User: The target is a bacterial DUF2442 domain-containing protein.

Target sequence: MNQTAKKIEELSIVSLTVDEDSLTATISDGRRVSIPVAWFPRLESATLDQLKHFEISPSGYGIHWPDVDEDISIKAFINP

Starting minibinder: MLSPEELLRLIDIFLFEEFREAFEEVRRSGRPSEERAEALVKEIFRRFEELARRLLEGYPEVREELYPRFRKAFLFYRNRFRKRVAREIA

The predicted pose of the binder on its target:
């Protein structure tokens, strides 16, 4: 069994930092991963206040934006 | 043997992906409707109940504690899905 694959299955999003250009997730294994807001057109067109209004799902698997029609899972931050 | 947190995570993953795919179906339909959206909710609820029941049969000692948490997770995703559908129809 691949240890990397096992760790990804157990990983969760601990916190998220948002600015105009990037989403930065802190992962449960200690990594900090930034991805561009521009990858998500509905987030790119949102105001910064709307971007900052997010909810992390019950187990940390996903991020939800109530003001915008966008959901992102931990897979967006952790490439296989 | 899975922990209560790991069991909740399996439910969270299931619900996230099911409701995400359901919303994509509503968006792609070209004719989104509350009737179709509620049919999808019912299908997801049935599968969620089946998964929850199967998971908790393996862990009867924590069933009374965990099932309400699983159902709260379902309600979180269902309520969000309904809001997104309403926005899409409006």
């Amino acid at each position: 069994m691949n240890q990397t694959a096992k760790k990804i299955e157990e990983l969760s999003i601990v916190s998220l930092t948002v600015d105009e250009d990037s989403l930065t997730a802190t992962i449960s294994d200690g990594r900090r991963v930034s991805i561009p807001v521009a990858w998500f057109p509905r987030l790119e067109s949102a105001t910064l206040d709307q971007l900052k209004h997010f909810e992390i799902s019950p187990s940390g698997y996903g991020i939800h934006w109530p003001d915008v029609d966008e959901d992102i899972s931990i897979k967006a931050f952790i490439n296989p | 043997m899975l922990s209560p947190e790991e069991l909740l995570r399996l439910i969270d993953i299931f619900l996230f992906e099911e409701f995400r795919e359901a919303f994509e179906e509503v968006r792609r339909s070209g004719r989104p409707s509350e009737e179709r959206a509620e049919a999808l909710v019912k299908e997801i609820f049935r599968r969620f109940e089946e998964l929850a029941r199967r998971l908790l049969e393996g862990y009867p000692e924590v069933r009374e504690e965990l099932y309400p948490r699983f159902r709260k997770a379902f309600l979180f995703y269902r309520n969000r899905f309904r809001k997104r559908v309403a926005r899409e129809i409006a």

All structures and effects here are computed, not measured, with each effect drawn from comparing predicted interfaces.

What does F16V do to the binder?

Reply: Predicted binding is much weaker, so the edit is dropped. In the binder's first helix, F16 lies against target Y61, G62, H64, D71, I72 and S73. Valine is probably too short to cover that surface, and the mutant has no reliable placement on the target.

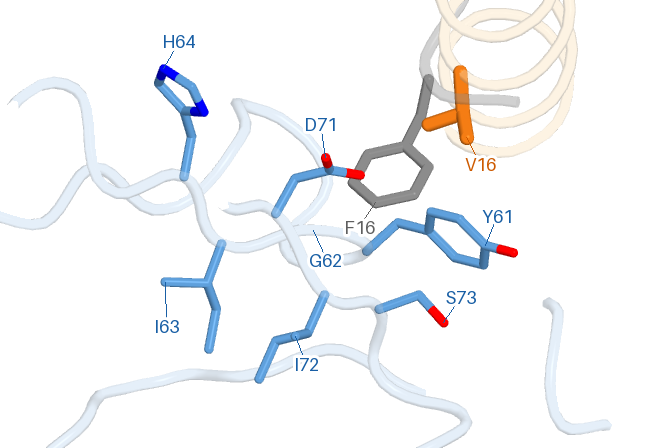
F16V near target Y61, H64 and I72, with the old side chain gray, the new one orange and target residues blue. Each close-up shows one of several predicted models, with close polar atoms joined by dashes; the text goes by what most predictions agree on, which may be fewer bonds.

User: What about D12W+F23Y+R80S?

Reply: This mutant is expected to be a far weaker binder. D12 hydrogen-bonds to target S57 and S59, while R80, in the third helix, bonds to target H64 and D71. F23 only grazes the target. Losing those polar bonds may matter, but with no dependable model of the complex, no edit can be singled out.

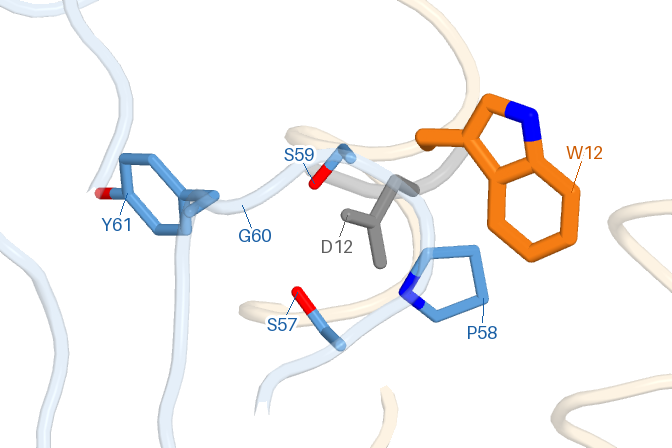
D12W beside target S57, P58 and S59.

User: And R9N+F16M?

Reply: Predicted binding falls sharply, and the binder's position becomes uncertain. R9 hydrogen-bonds to the backbone of target E9 and L11, which asparagine may not reach, and flexible methionine may replace F16's flat ring poorly. Either could be responsible.

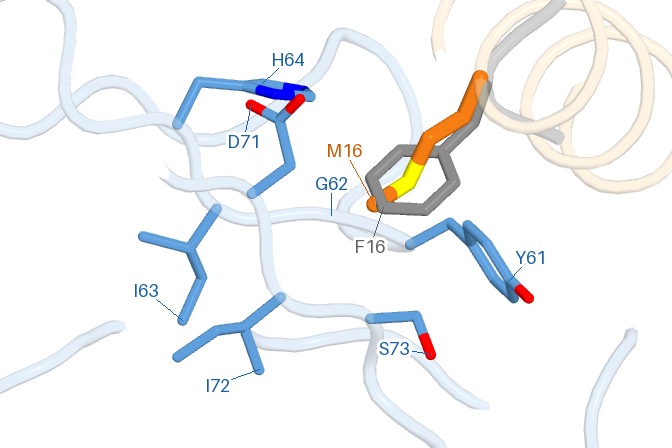
F16M near target Y61, H64 and I72.

User: How does A73I+F76W fare?

Reply: Predicted binding is stronger, and this becomes the parent sequence. In the third helix, I73 rests on target P58, which alanine hardly reaches. W76 keeps phenylalanine's contacts with target P58 and H64 and adds S57. Binder R80 also gains a salt bridge to target E55. Fuller nonpolar cover of the proline plausibly helps, though the edits share the credit.

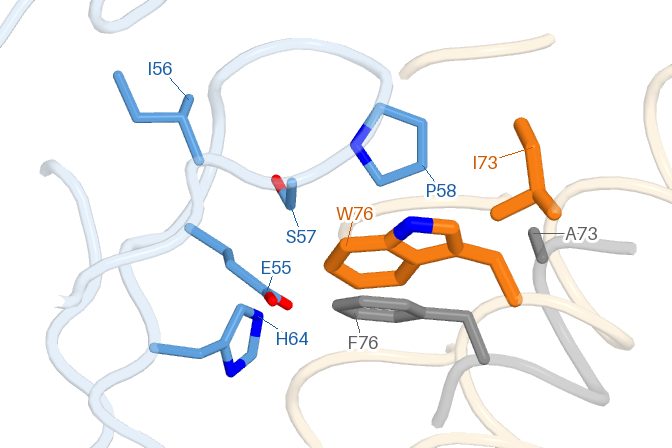
A73I+F76W around target S57, P58 and H64.

User: What happens with E6D+R9S+R20Q?

Reply: It is expected to be a weaker binder, so the parent sequence stays. D6 trades a nearby like charge, target E10, for a salt bridge with target K6, and Q20 retains arginine's contact with target D71. S9, however, loses arginine's backbone bonds and most of its packing, which may outweigh the new bridge.

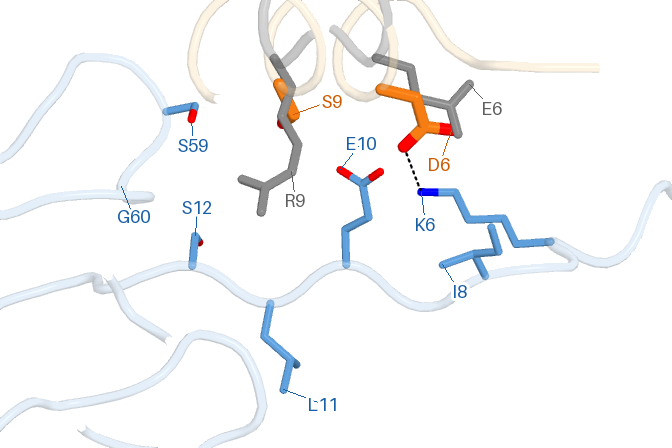
E6D+R9S near target K6, E10 and S59.

User: What does I13G do?

Reply: Predicted binding is much stronger, making this the parent sequence. I13 presses on target Y61, whereas glycine scarcely meets it. Binder D12 now sits against target S57 and P58, though it loses a hydrogen bond to S59. Glycine usually destabilizes helices, but here removing bulk may let the helix settle better against the target loop.

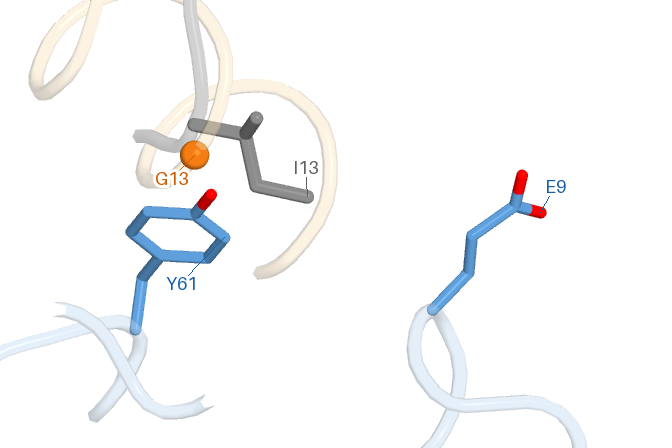
I13G beside target E9 and Y61.

User: And R80I?

Reply: Weaker binding is predicted, and R80 stays. Arginine forms salt bridges with target E55 and D71 and hydrogen-bonds to H64. Isoleucine keeps only the packing against H64, suggesting that this acidic patch favors a long, positive side chain.

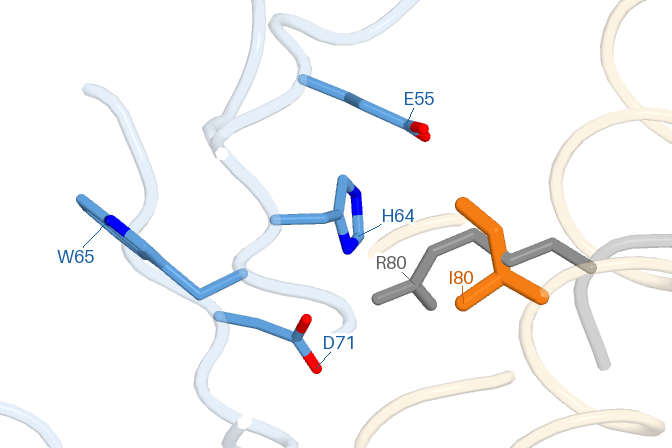
R80I among target E55, H64 and D71.

User: What about D12A?

Reply: The mutant is expected to be a much weaker binder and is set aside. D12 hydrogen-bonds to target S57 and the backbone of S59, G60 and Y61. Alanine makes none of these bonds and only brushes the loop, so the carboxylate appears to be an anchor.

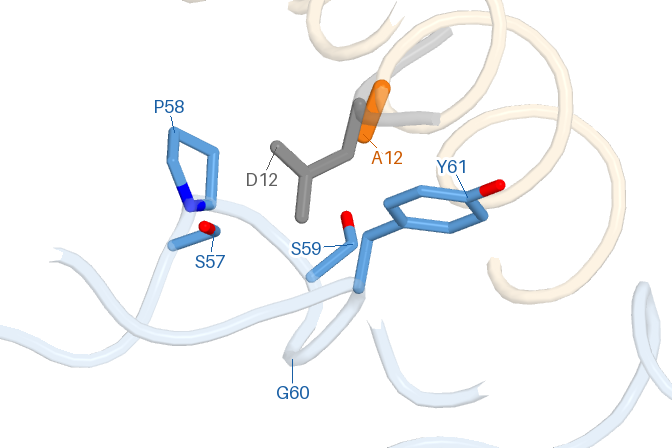
D12A at the target loop from S57 to Y61.

User: How does R9L compare?

Reply: Predicted binding is stronger, and L9 joins the parent sequence. Arginine's bonds to the target backbone disappear, but leucine nestles against target E10, S12, S59 and Y61. Packing seems to count for more here than those bonds, which also fits the poor showing of the mutants carrying small, polar serine or asparagine.

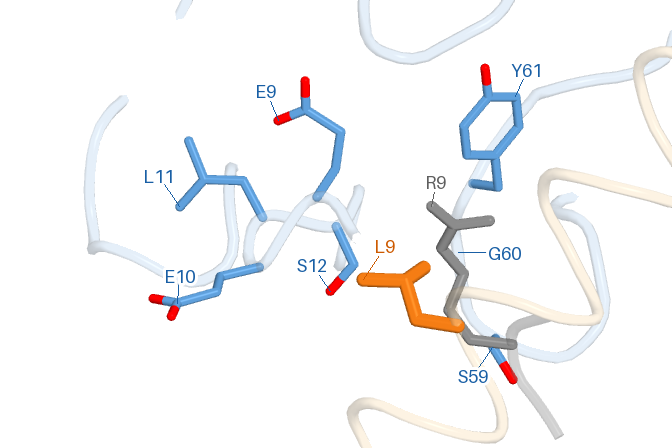
R9L near target E10, S12, S59 and Y61.

User: And R82A?

Reply: Predicted binding is essentially unchanged, so R82 remains. Neither residue at this third-helix position makes lasting contact with the target.

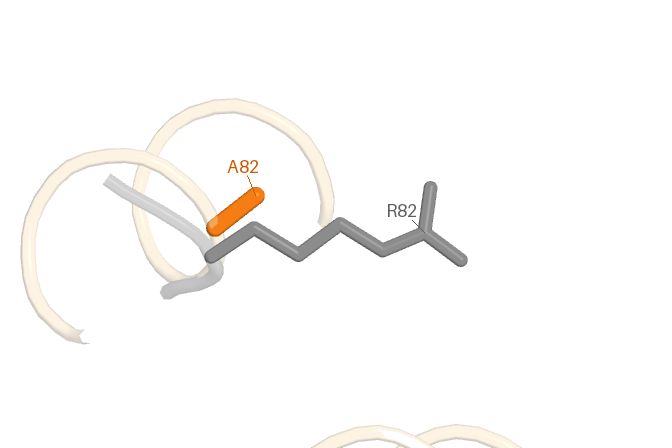
R82A, with no target residue close enough to draw.

User: What does F16T+F23N+W76N do?

Reply: It gives far weaker predicted binding, with no trustworthy placement. Smaller polar groups replace F16 on the patch around target Y61 and I72, F23 against target D69, and W76 over target P58. Lost aromatic packing is a likely cause, though each edit's share is unknown.

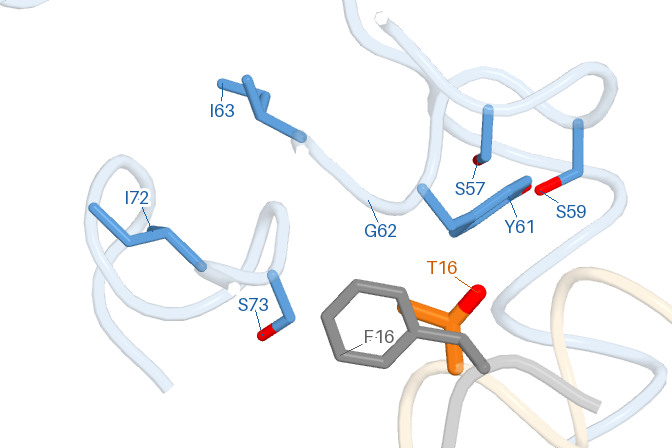
F16T near target Y61, G62 and I72.

User: What about I89L?

Reply: The mutant is expected to bind about as well as the parent sequence, which is retained. Near the binder's C-terminus, neither side chain steadily engages the target.

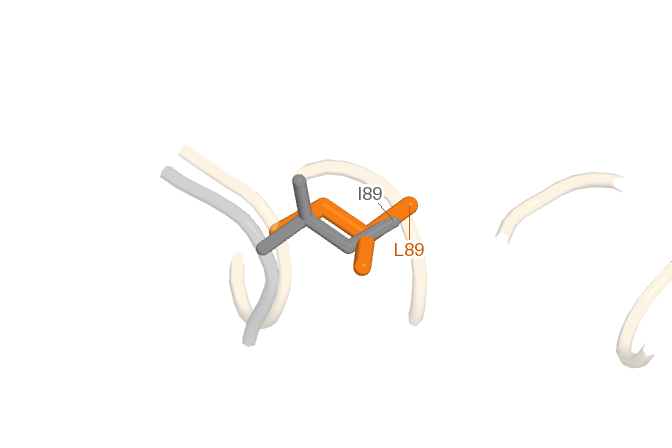
I89L, with no target residue near enough to show.

User: And L10E?

Reply: Predicted binding hardly moves, and L10 stays. Although it neighbors binder L9, neither leucine nor glutamate here holds a target contact, so the added charge seems to matter little.

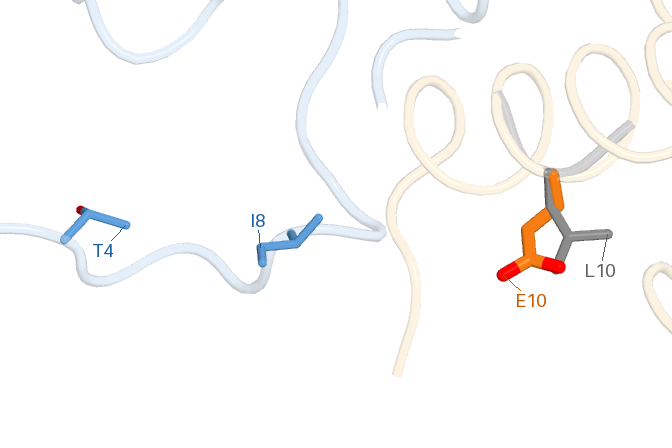
L10E with target T4 and I8.

User: How does D12Y fare?

Reply: Predicted binding is much weaker, and the complex cannot be modelled with confidence. Tyrosine probably cannot fit where aspartate bonds to target S57 and the S59–Y61 backbone. Since alanine also fares badly, the loop seems to need a compact hydrogen-bond acceptor.

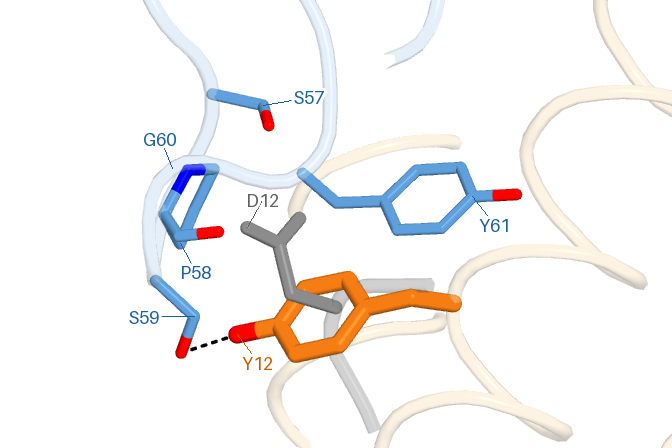
D12Y beside target S57, S59 and Y61.

User: What happens with R20P+Y77H+R84S?

Reply: Predicted binding is about the same, so none is kept. P20 leans on target D71, which arginine only skims, while H77 loosens tyrosine's contact with target P58. S84 gives up salt bridges to target D69 and D71 but hydrogen-bonds to D69. Gains and losses may cancel.

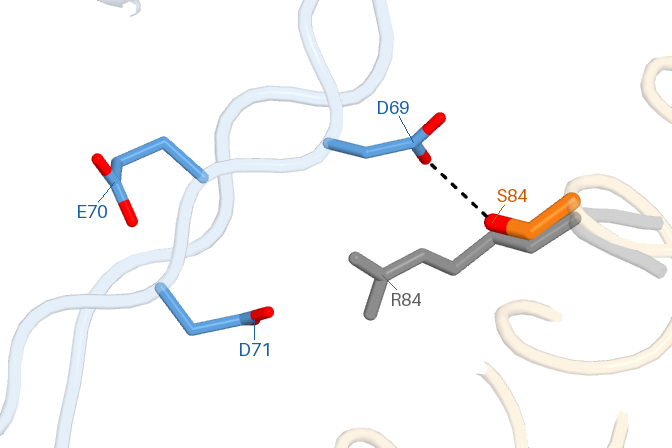
R84S near target D69, E70 and D71.

User: And G13I+V26I+W76Y?

Reply: This is expected to be a weaker binder, leaving the parent sequence in place. I13 touches target E9 and Y61, while position 26 stays off the interface. Y76 hydrogen-bonds to target E55 but loses contact with S57, and binder R80 loses its bridge to E55. Reversing the favorable I13G is the likeliest cause, though it is not isolated here.

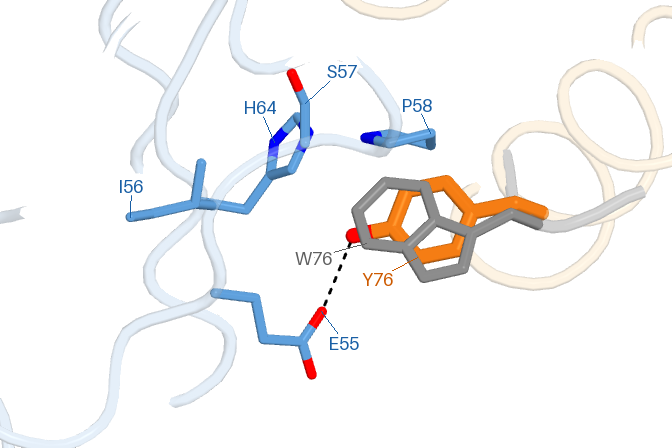
W76Y near target E55, P58 and H64.

User: What about G13E+R80Y+R84W?

Reply: Binding is predicted to be weaker, so these are discarded. E13 puts bulk back against target Y61, and binder E17 loses its hydrogen bond to that tyrosine. Y80 lies against target E55, H64 and P66, and W84 contacts target D69, but both forfeit arginine's salt bridges. The added packing apparently does not compensate.

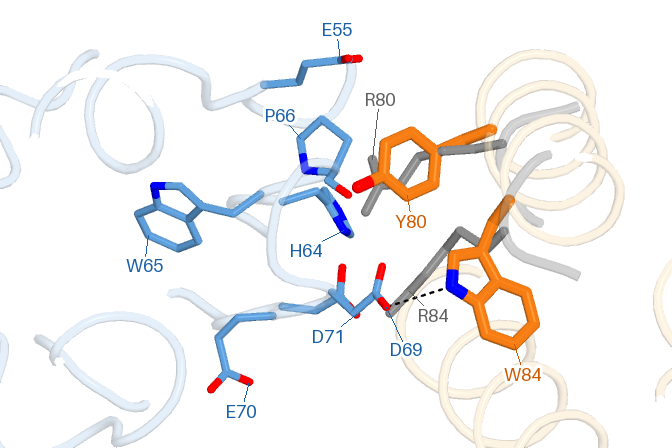
R80Y+R84W near target E55, H64, D69 and D71.

User: How does F23K+N79E+R84S compare?

Reply: Stronger binding is predicted, and the mutant becomes the parent sequence. K23 keeps phenylalanine's contact with target D69 and adds salt bridges to D69 and D71, replacing those lost with R84. S84 hydrogen-bonds to target D69, and binder R27 now pairs with it too. Position 79 has no steady contact before or after. Lysine may drive the gain, since the earlier mutant containing R84S shows none, but no variant isolates it.

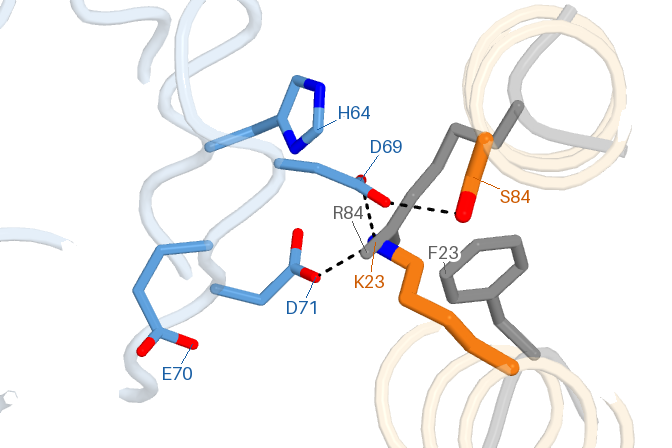
F23K+R84S near target D69 and D71.

User: Which design is best overall, and what does this target want?

Reply: That last mutant, which carries R9L+I13G+F23K+A73I+F76W+N79E+R84S and is expected to be a far stronger binder than the start.

Final sequence: MLSPEELLLLIDGFLFEEFREAKEEVRRSGRPSEERAEALVKEIFRRFEELARRLLEGYPEVREELYPRFRKIFLWYRERFRKSVAREIA

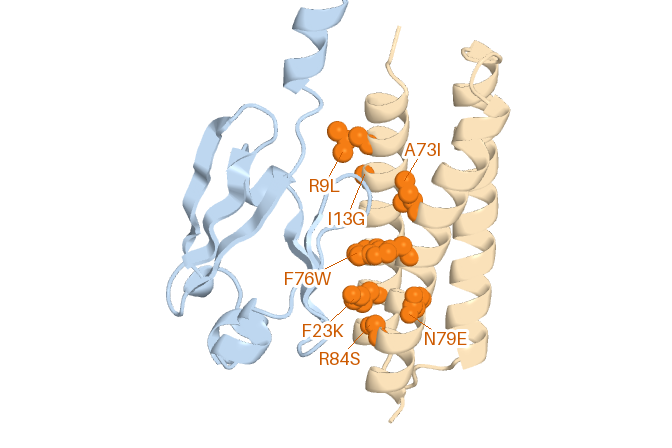
The final complex, with the target pale blue, the binder pale orange and side chains that differ from the start as orange spheres.

On the binder's first helix, the predictions favor aspartate at 12 to bond with the target's S57–Y61 loop, and phenylalanine at 16 to cover the surface around target Y61 and I72. Beside them, they prefer leucine at 9 for packing and glycine at 13, apparently to leave room for target Y61.

On the third helix, they favor large nonpolar side chains over target P58, with I73 and W76 supported as a pair. The target's acidic E55, D69 and D71 suit positive partners: arginine at 80 and, less certainly, lysine at 23 alongside serine at 84.

The predictions argue against replacing D12, shrinking F16, adding bulk at 13 or removing the charge at 80. The edits at 10, 82 and 89, which lack steady target contact, make little difference to predicted binding.